The binder covers a mostly helical patch on a Dabb family protein from the Terrabacteria group, where a proline and its nonpolar neighbours lie between charged side chains. The binder is a 76-residue miniprotein that meets this surface with its first and third helices. All structures and binding outcomes here come from a structure prediction model, and none has been measured experimentally.

Target sequence: MVRHVALFRWKDGTTAADVSRVEEGLRPLPSQIPCIRAYRFGRDLGIQEGNADFAVVADFEDEDGLRTYAEHPIHVAVVSERIRPLVRSREAIQYVIEDSD

Starting binder: SEEEARERFRRALELIAEVVKYVRKKRKGEATEEDRRRAEEYARIFREVVAQASPEDRERSLNIARESIRAARSQQ

At the outset, binder residues I16, A17, I64 and S68 surround the target's P73, while binder L13 rests against target I74. On one flank, binder R24, R27 and K28 pair with target D64 or E71. On the other, binder R60 and E67 pair with target E81 and R84. Each mutant is made from the parent sequence, meaning the best design so far, and compared with it.

The first mutant changes A to I at position 17 and R to Q at position 24, both in helix 1. A17 lies against target P73, while R24 forms a salt bridge with target D64 and hydrogen bonds to its backbone and to target T68. The pair is predicted to weaken binding. I17 touches target H72 and P73, and Q24 makes only a hydrogen bond to target E71. Losing the arginine's network is the likely cost, though the two mutations are not separated.

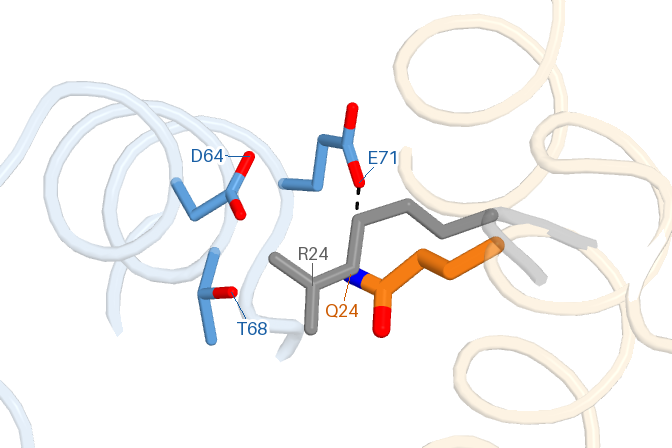
R to Q at position 24 beside target D64, T68 and E71, with the old side chain gray, the new one orange and target residues blue. Only one of the repeated predictions is pictured each time, with dashes for its possible hydrogen bonds; the discussion ignores those that don't recur across predictions.

Next comes R to F at position 24 alone, replacing the same partner of target D64 and T68. This mutant is far inferior by the score, and the binder cannot be placed with confidence. A phenyl ring offers neither charge nor hydrogen bond donors, which this acidic flank seems to need.

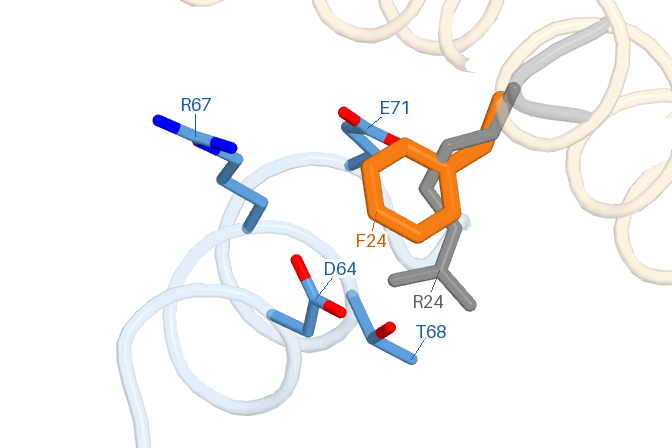
R to F at position 24, with target D64, R67, T68 and E71.

Another mutant combines K to S at position 21, which has no stable target contact, with Q to G at position 75, where the binder's tail leans on target E71. Predicted binding is essentially unchanged. The G75 backbone hydrogen bonds to target R67 and helix 1 gains packing around target H72 and P73, but binder S68 loses its hydrogen bond to the target E71 backbone. These shifts may cancel.

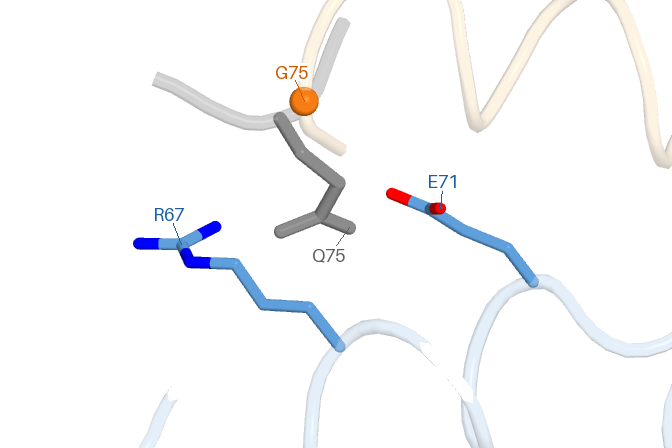
Q to G at position 75, with target R67 and E71.

I to K at position 16 is tried with A to Y at position 71, in helix 3. The original residues touch target P73 and E71, respectively. The model predicts much weaker binding and gives no reliable arrangement for the complex. Lysine may bury a charge against the proline, or tyrosine may be too large for the alanine's space.

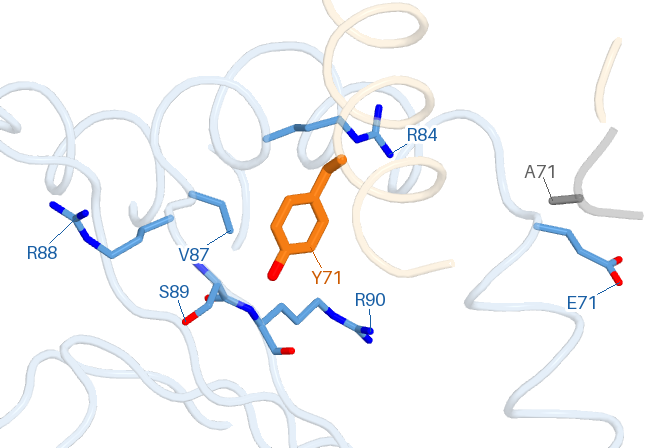
A to Y at position 71, overlaid on the parent's pose, with target E71, R84 and V87 to R90.

The binder's A72 and Q75 both rest on target E71, and the next mutant makes A to H at position 72 and Q to N at position 75. By the score, it is inferior. The histidine only grazes target E71, the asparagine just brushes target R90, and binder S68 comes away from target P73. The end of helix 3 probably sits less snugly.

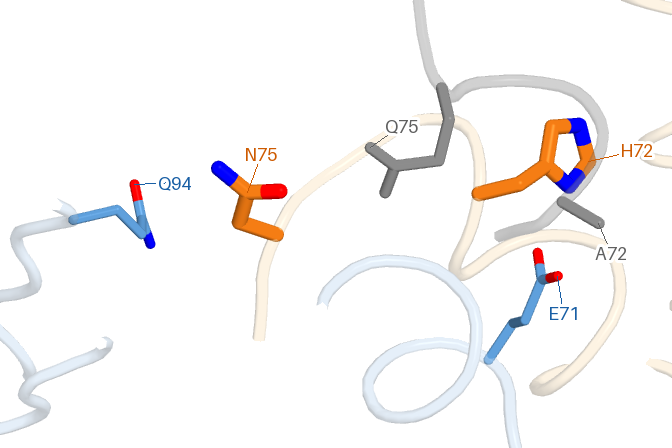
Q to N at position 75 and A to H at position 72, with the old binder overlaid on the new pose and target E71 and Q94 drawn.

I to Y at position 16 and R to E at position 24 together alter a contact with target P73 and the link to target D64 and T68. They are predicted to weaken binding severely, leaving no trustworthy placement. Glutamate would plausibly repel the target's D64 and E71, and the tyrosine's share cannot be told apart.

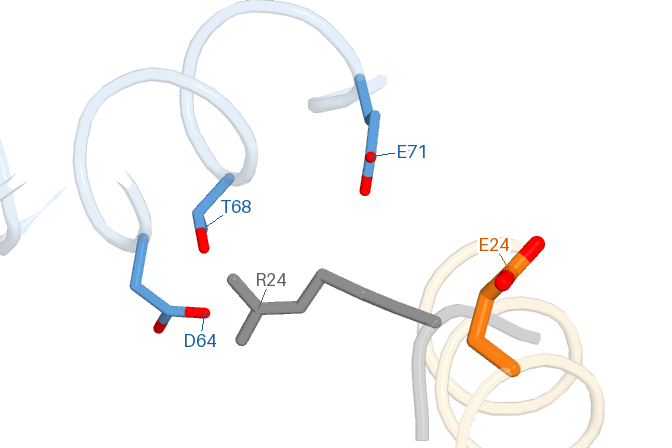
R to E at position 24, overlaid on the parent's pose, with target D64, T68 and E71.

A to V at position 17, against target P73, comes with Q to K at position 75, against target E71. The score hardly moves, so the parent sequence stays. V17 keeps the proline contact, while K75 finds no lasting partner. This suggests that position 17 tolerates a little more bulk and that the glutamine is dispensable.

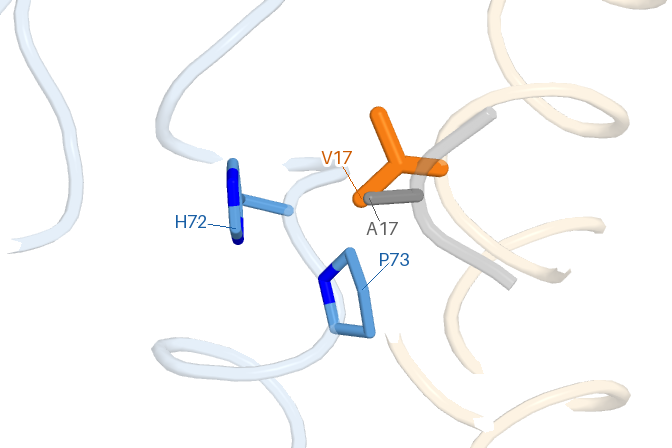
A to V at position 17, with target H72 and P73.

A single mutation, I to L at position 16, reshapes a side chain lying on target P73. It is predicted to strengthen binding and enters the parent sequence. L16 still meets the proline, and binder R24 now lies along target E71, although binder R27 and S68 lose their polar bonds to that glutamate. Moving the branch away from the backbone may improve the fit, and leucine generally suits a helix better.

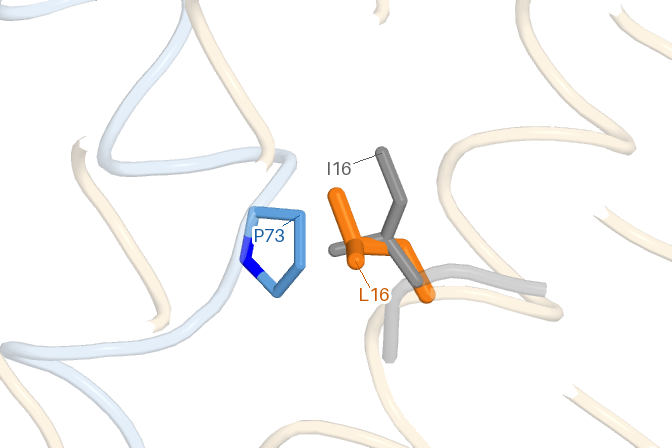
I to L at position 16, with target P73.

The following mutant makes L to I at position 16, on target P73, and T to D at position 32, a loop site with no steady partner. It is inferior by the score. I16 touches the proline and D32 engages nothing consistently. Given the previous comparison, the return to isoleucine is the likelier cause.

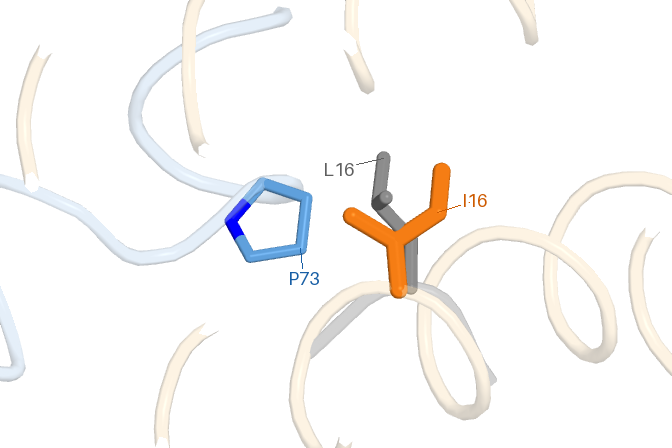
L to I at position 16, with target P73.

L to I at position 13 is paired with S to T at position 68. In the current parent, L13 contacts target P73 and I74, and S68 contacts target P73 and V76. Predicted binding weakens sharply. Both new residues keep those partners, but binder I64 loses target P73 and binder E67 loses target V76. Each mutation adds a branch next to the backbone, which may disturb the close packing around the proline.

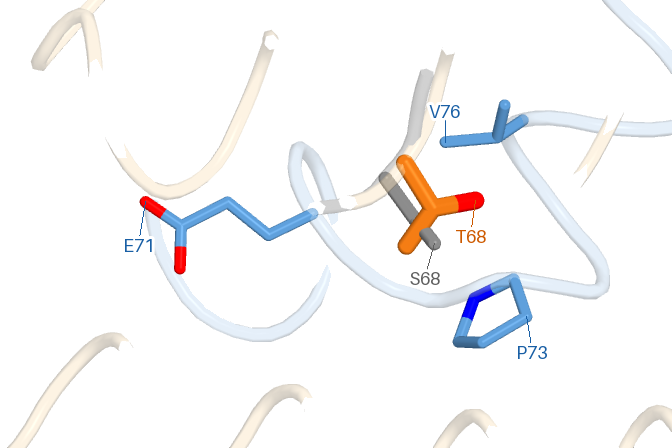
S to T at position 68, with target E71, P73 and V76.

S to A at position 68 removes the hydroxyl from the residue beside target P73 and V76. The mutant scores about level with the parent sequence and is not kept. Alanine still touches the proline, so the hydroxyl appears to contribute little.

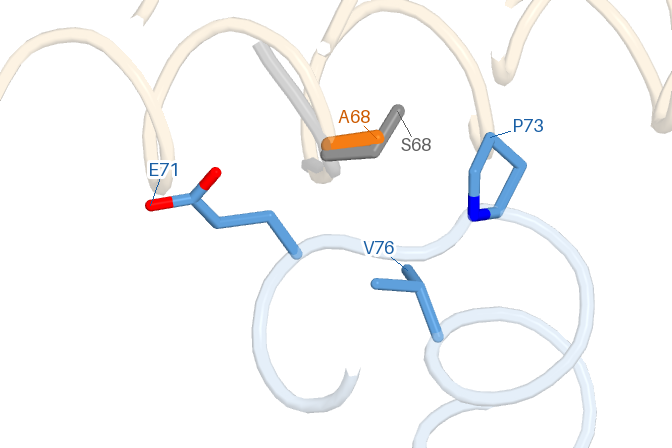
S to A at position 68, with target E71, P73 and V76.

In helix 1, E to Q at position 14 neutralizes a residue with no persistent target contact. This mutant is superior by the score and becomes the parent sequence. Q14 hydrogen bonds to the backbone of target Q32 and lies against target I74. The likely reason is that an amide can donate a hydrogen bond, unlike a carboxylate, and is easier to place beside a nonpolar side chain.

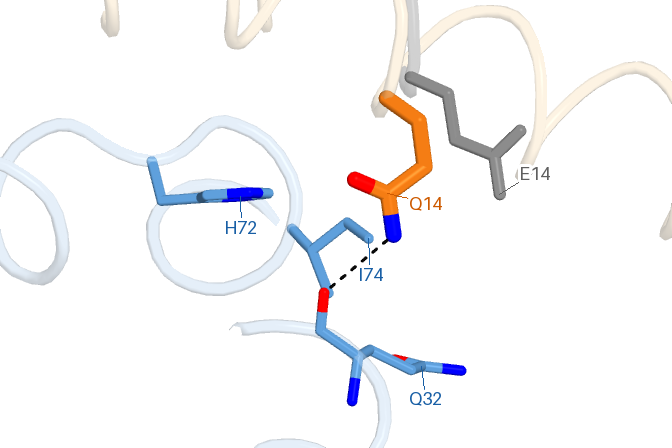
E to Q at position 14, with target Q32, H72 and I74.

A to I at position 17 is now combined with I to Q at position 64. A17 sits against target H72 and P73, while I64 spans target P73 and A77. The combination is predicted to weaken binding greatly, and no dependable complex emerges. Glutamine puts a polar group in the nonpolar centre, but isoleucine at 17 also appeared in an earlier inferior mutant, so either could be responsible.

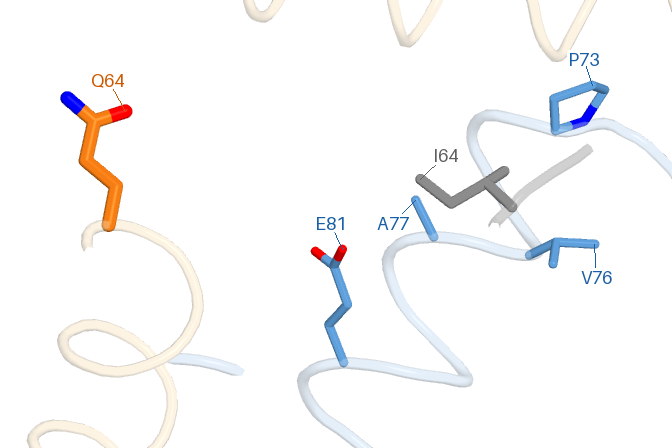
I to Q at position 64, overlaid on the parent's pose, with target P73, V76, A77 and E81.

S to A at position 68 is tried in the parent carrying Q14, where the serine touches only target P73. There is no appreciable change in predicted binding, and serine stays. Alanine holds the proline contact, although binder A71 slips off target E71. Small size seems to matter more here than hydrogen bonding.

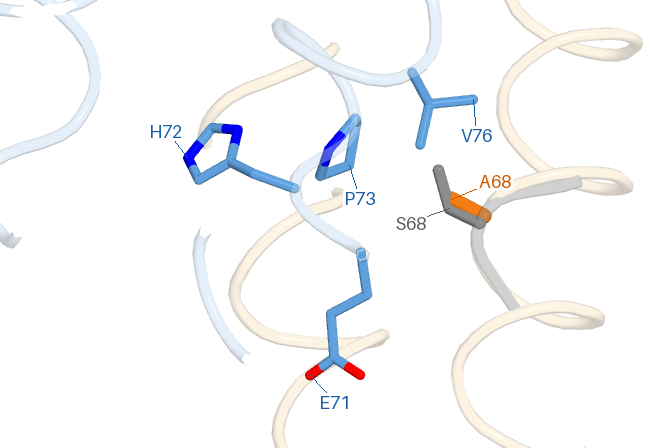
S to A at position 68, with target E71, H72, P73 and V76.

I to R at position 45, in helix 2, and N to R at position 63, in helix 3, replace residues without stable target contacts. Together they are predicted to strengthen binding, and both are carried forward. R63 forms a salt bridge with target E81, whereas R45 remains unengaged. The added charge pair is the natural explanation, though no mutant tests it alone.

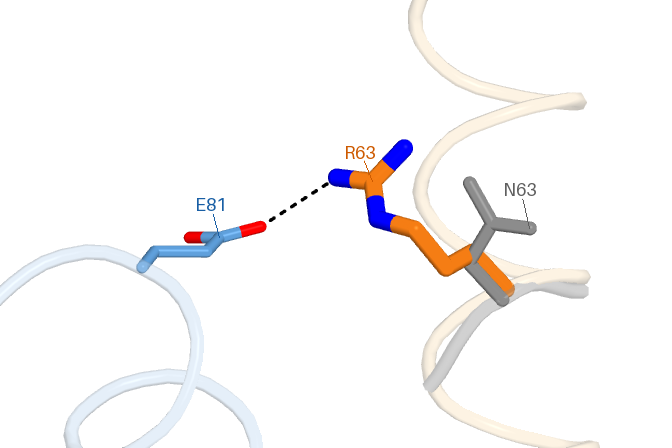
N to R at position 63, with target E81.

Early in helix 1, R to E at position 6 accompanies R to L at position 10. R6 has no regular partner, and R10 only skims target Q32 and I74. By the score the mutant is superior, and both mutations are kept. L10 settles against target I74 and binder F9 gains contact with target A77, while E6 makes no steady contact. Leucine probably extends the nonpolar interface, but a contribution from position 6 cannot be excluded.

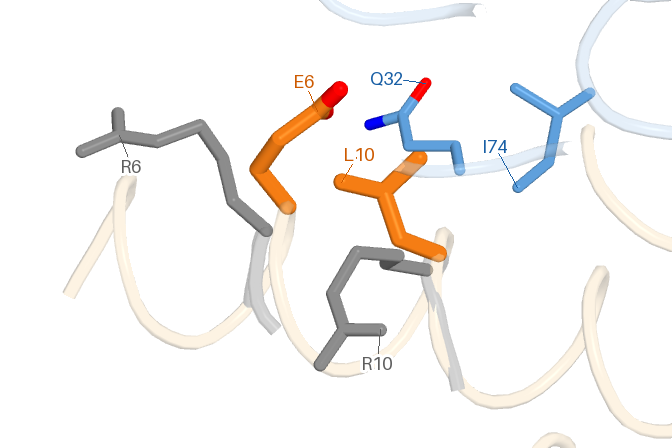
R to L at position 10 and R to E at position 6, with target Q32 and I74.

That mutant is the best of the series, carrying E6, L10, Q14, L16, R45 and R63. It is far superior to the starting binder by the score, and its interface is modelled with confidence.

Final binder: SEEEAEERFLRALQLLAEVVKYVRKKRKGEATEEDRRRAEEYARRFREVVAQASPEDRERSLRIARESIRAARSQQ

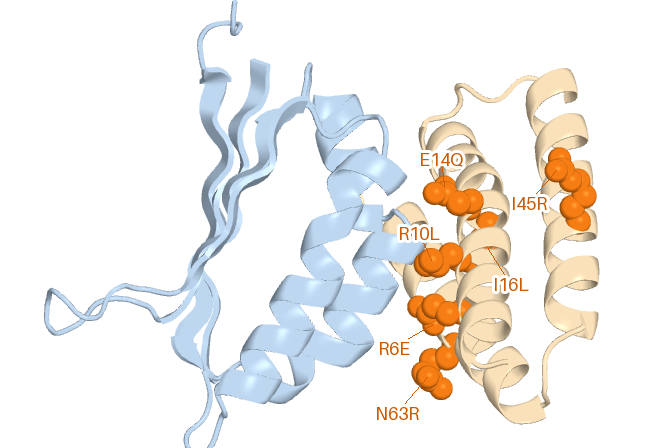
The whole final complex, with the target pale blue, the binder pale orange and side chains that differ from the start as orange spheres.

The predictions favor a close, largely nonpolar collar around target P73, built from binder L13, L16, A17, V20, I64 and S68. Leucine is preferred to isoleucine at 16, and serine or alanine serves at 68. Beside target I74, they favor glutamine at 14, which also reaches the target Q32 backbone, and probably leucine at 10. The acidic flanks suit arginine, at 24 for target D64 and E71 and at 60 and 63 for target E81, while binder E67 pairs with target R84.

The clearest thing to avoid is replacing binder R24, since every mutant lacking it is predicted to bind more weakly. Paired mutations also argue, less directly, against charged or polar residues at binder positions 16 and 64, branching next to the backbone at 13 and 68, and large side chains at 17, 71 and 72.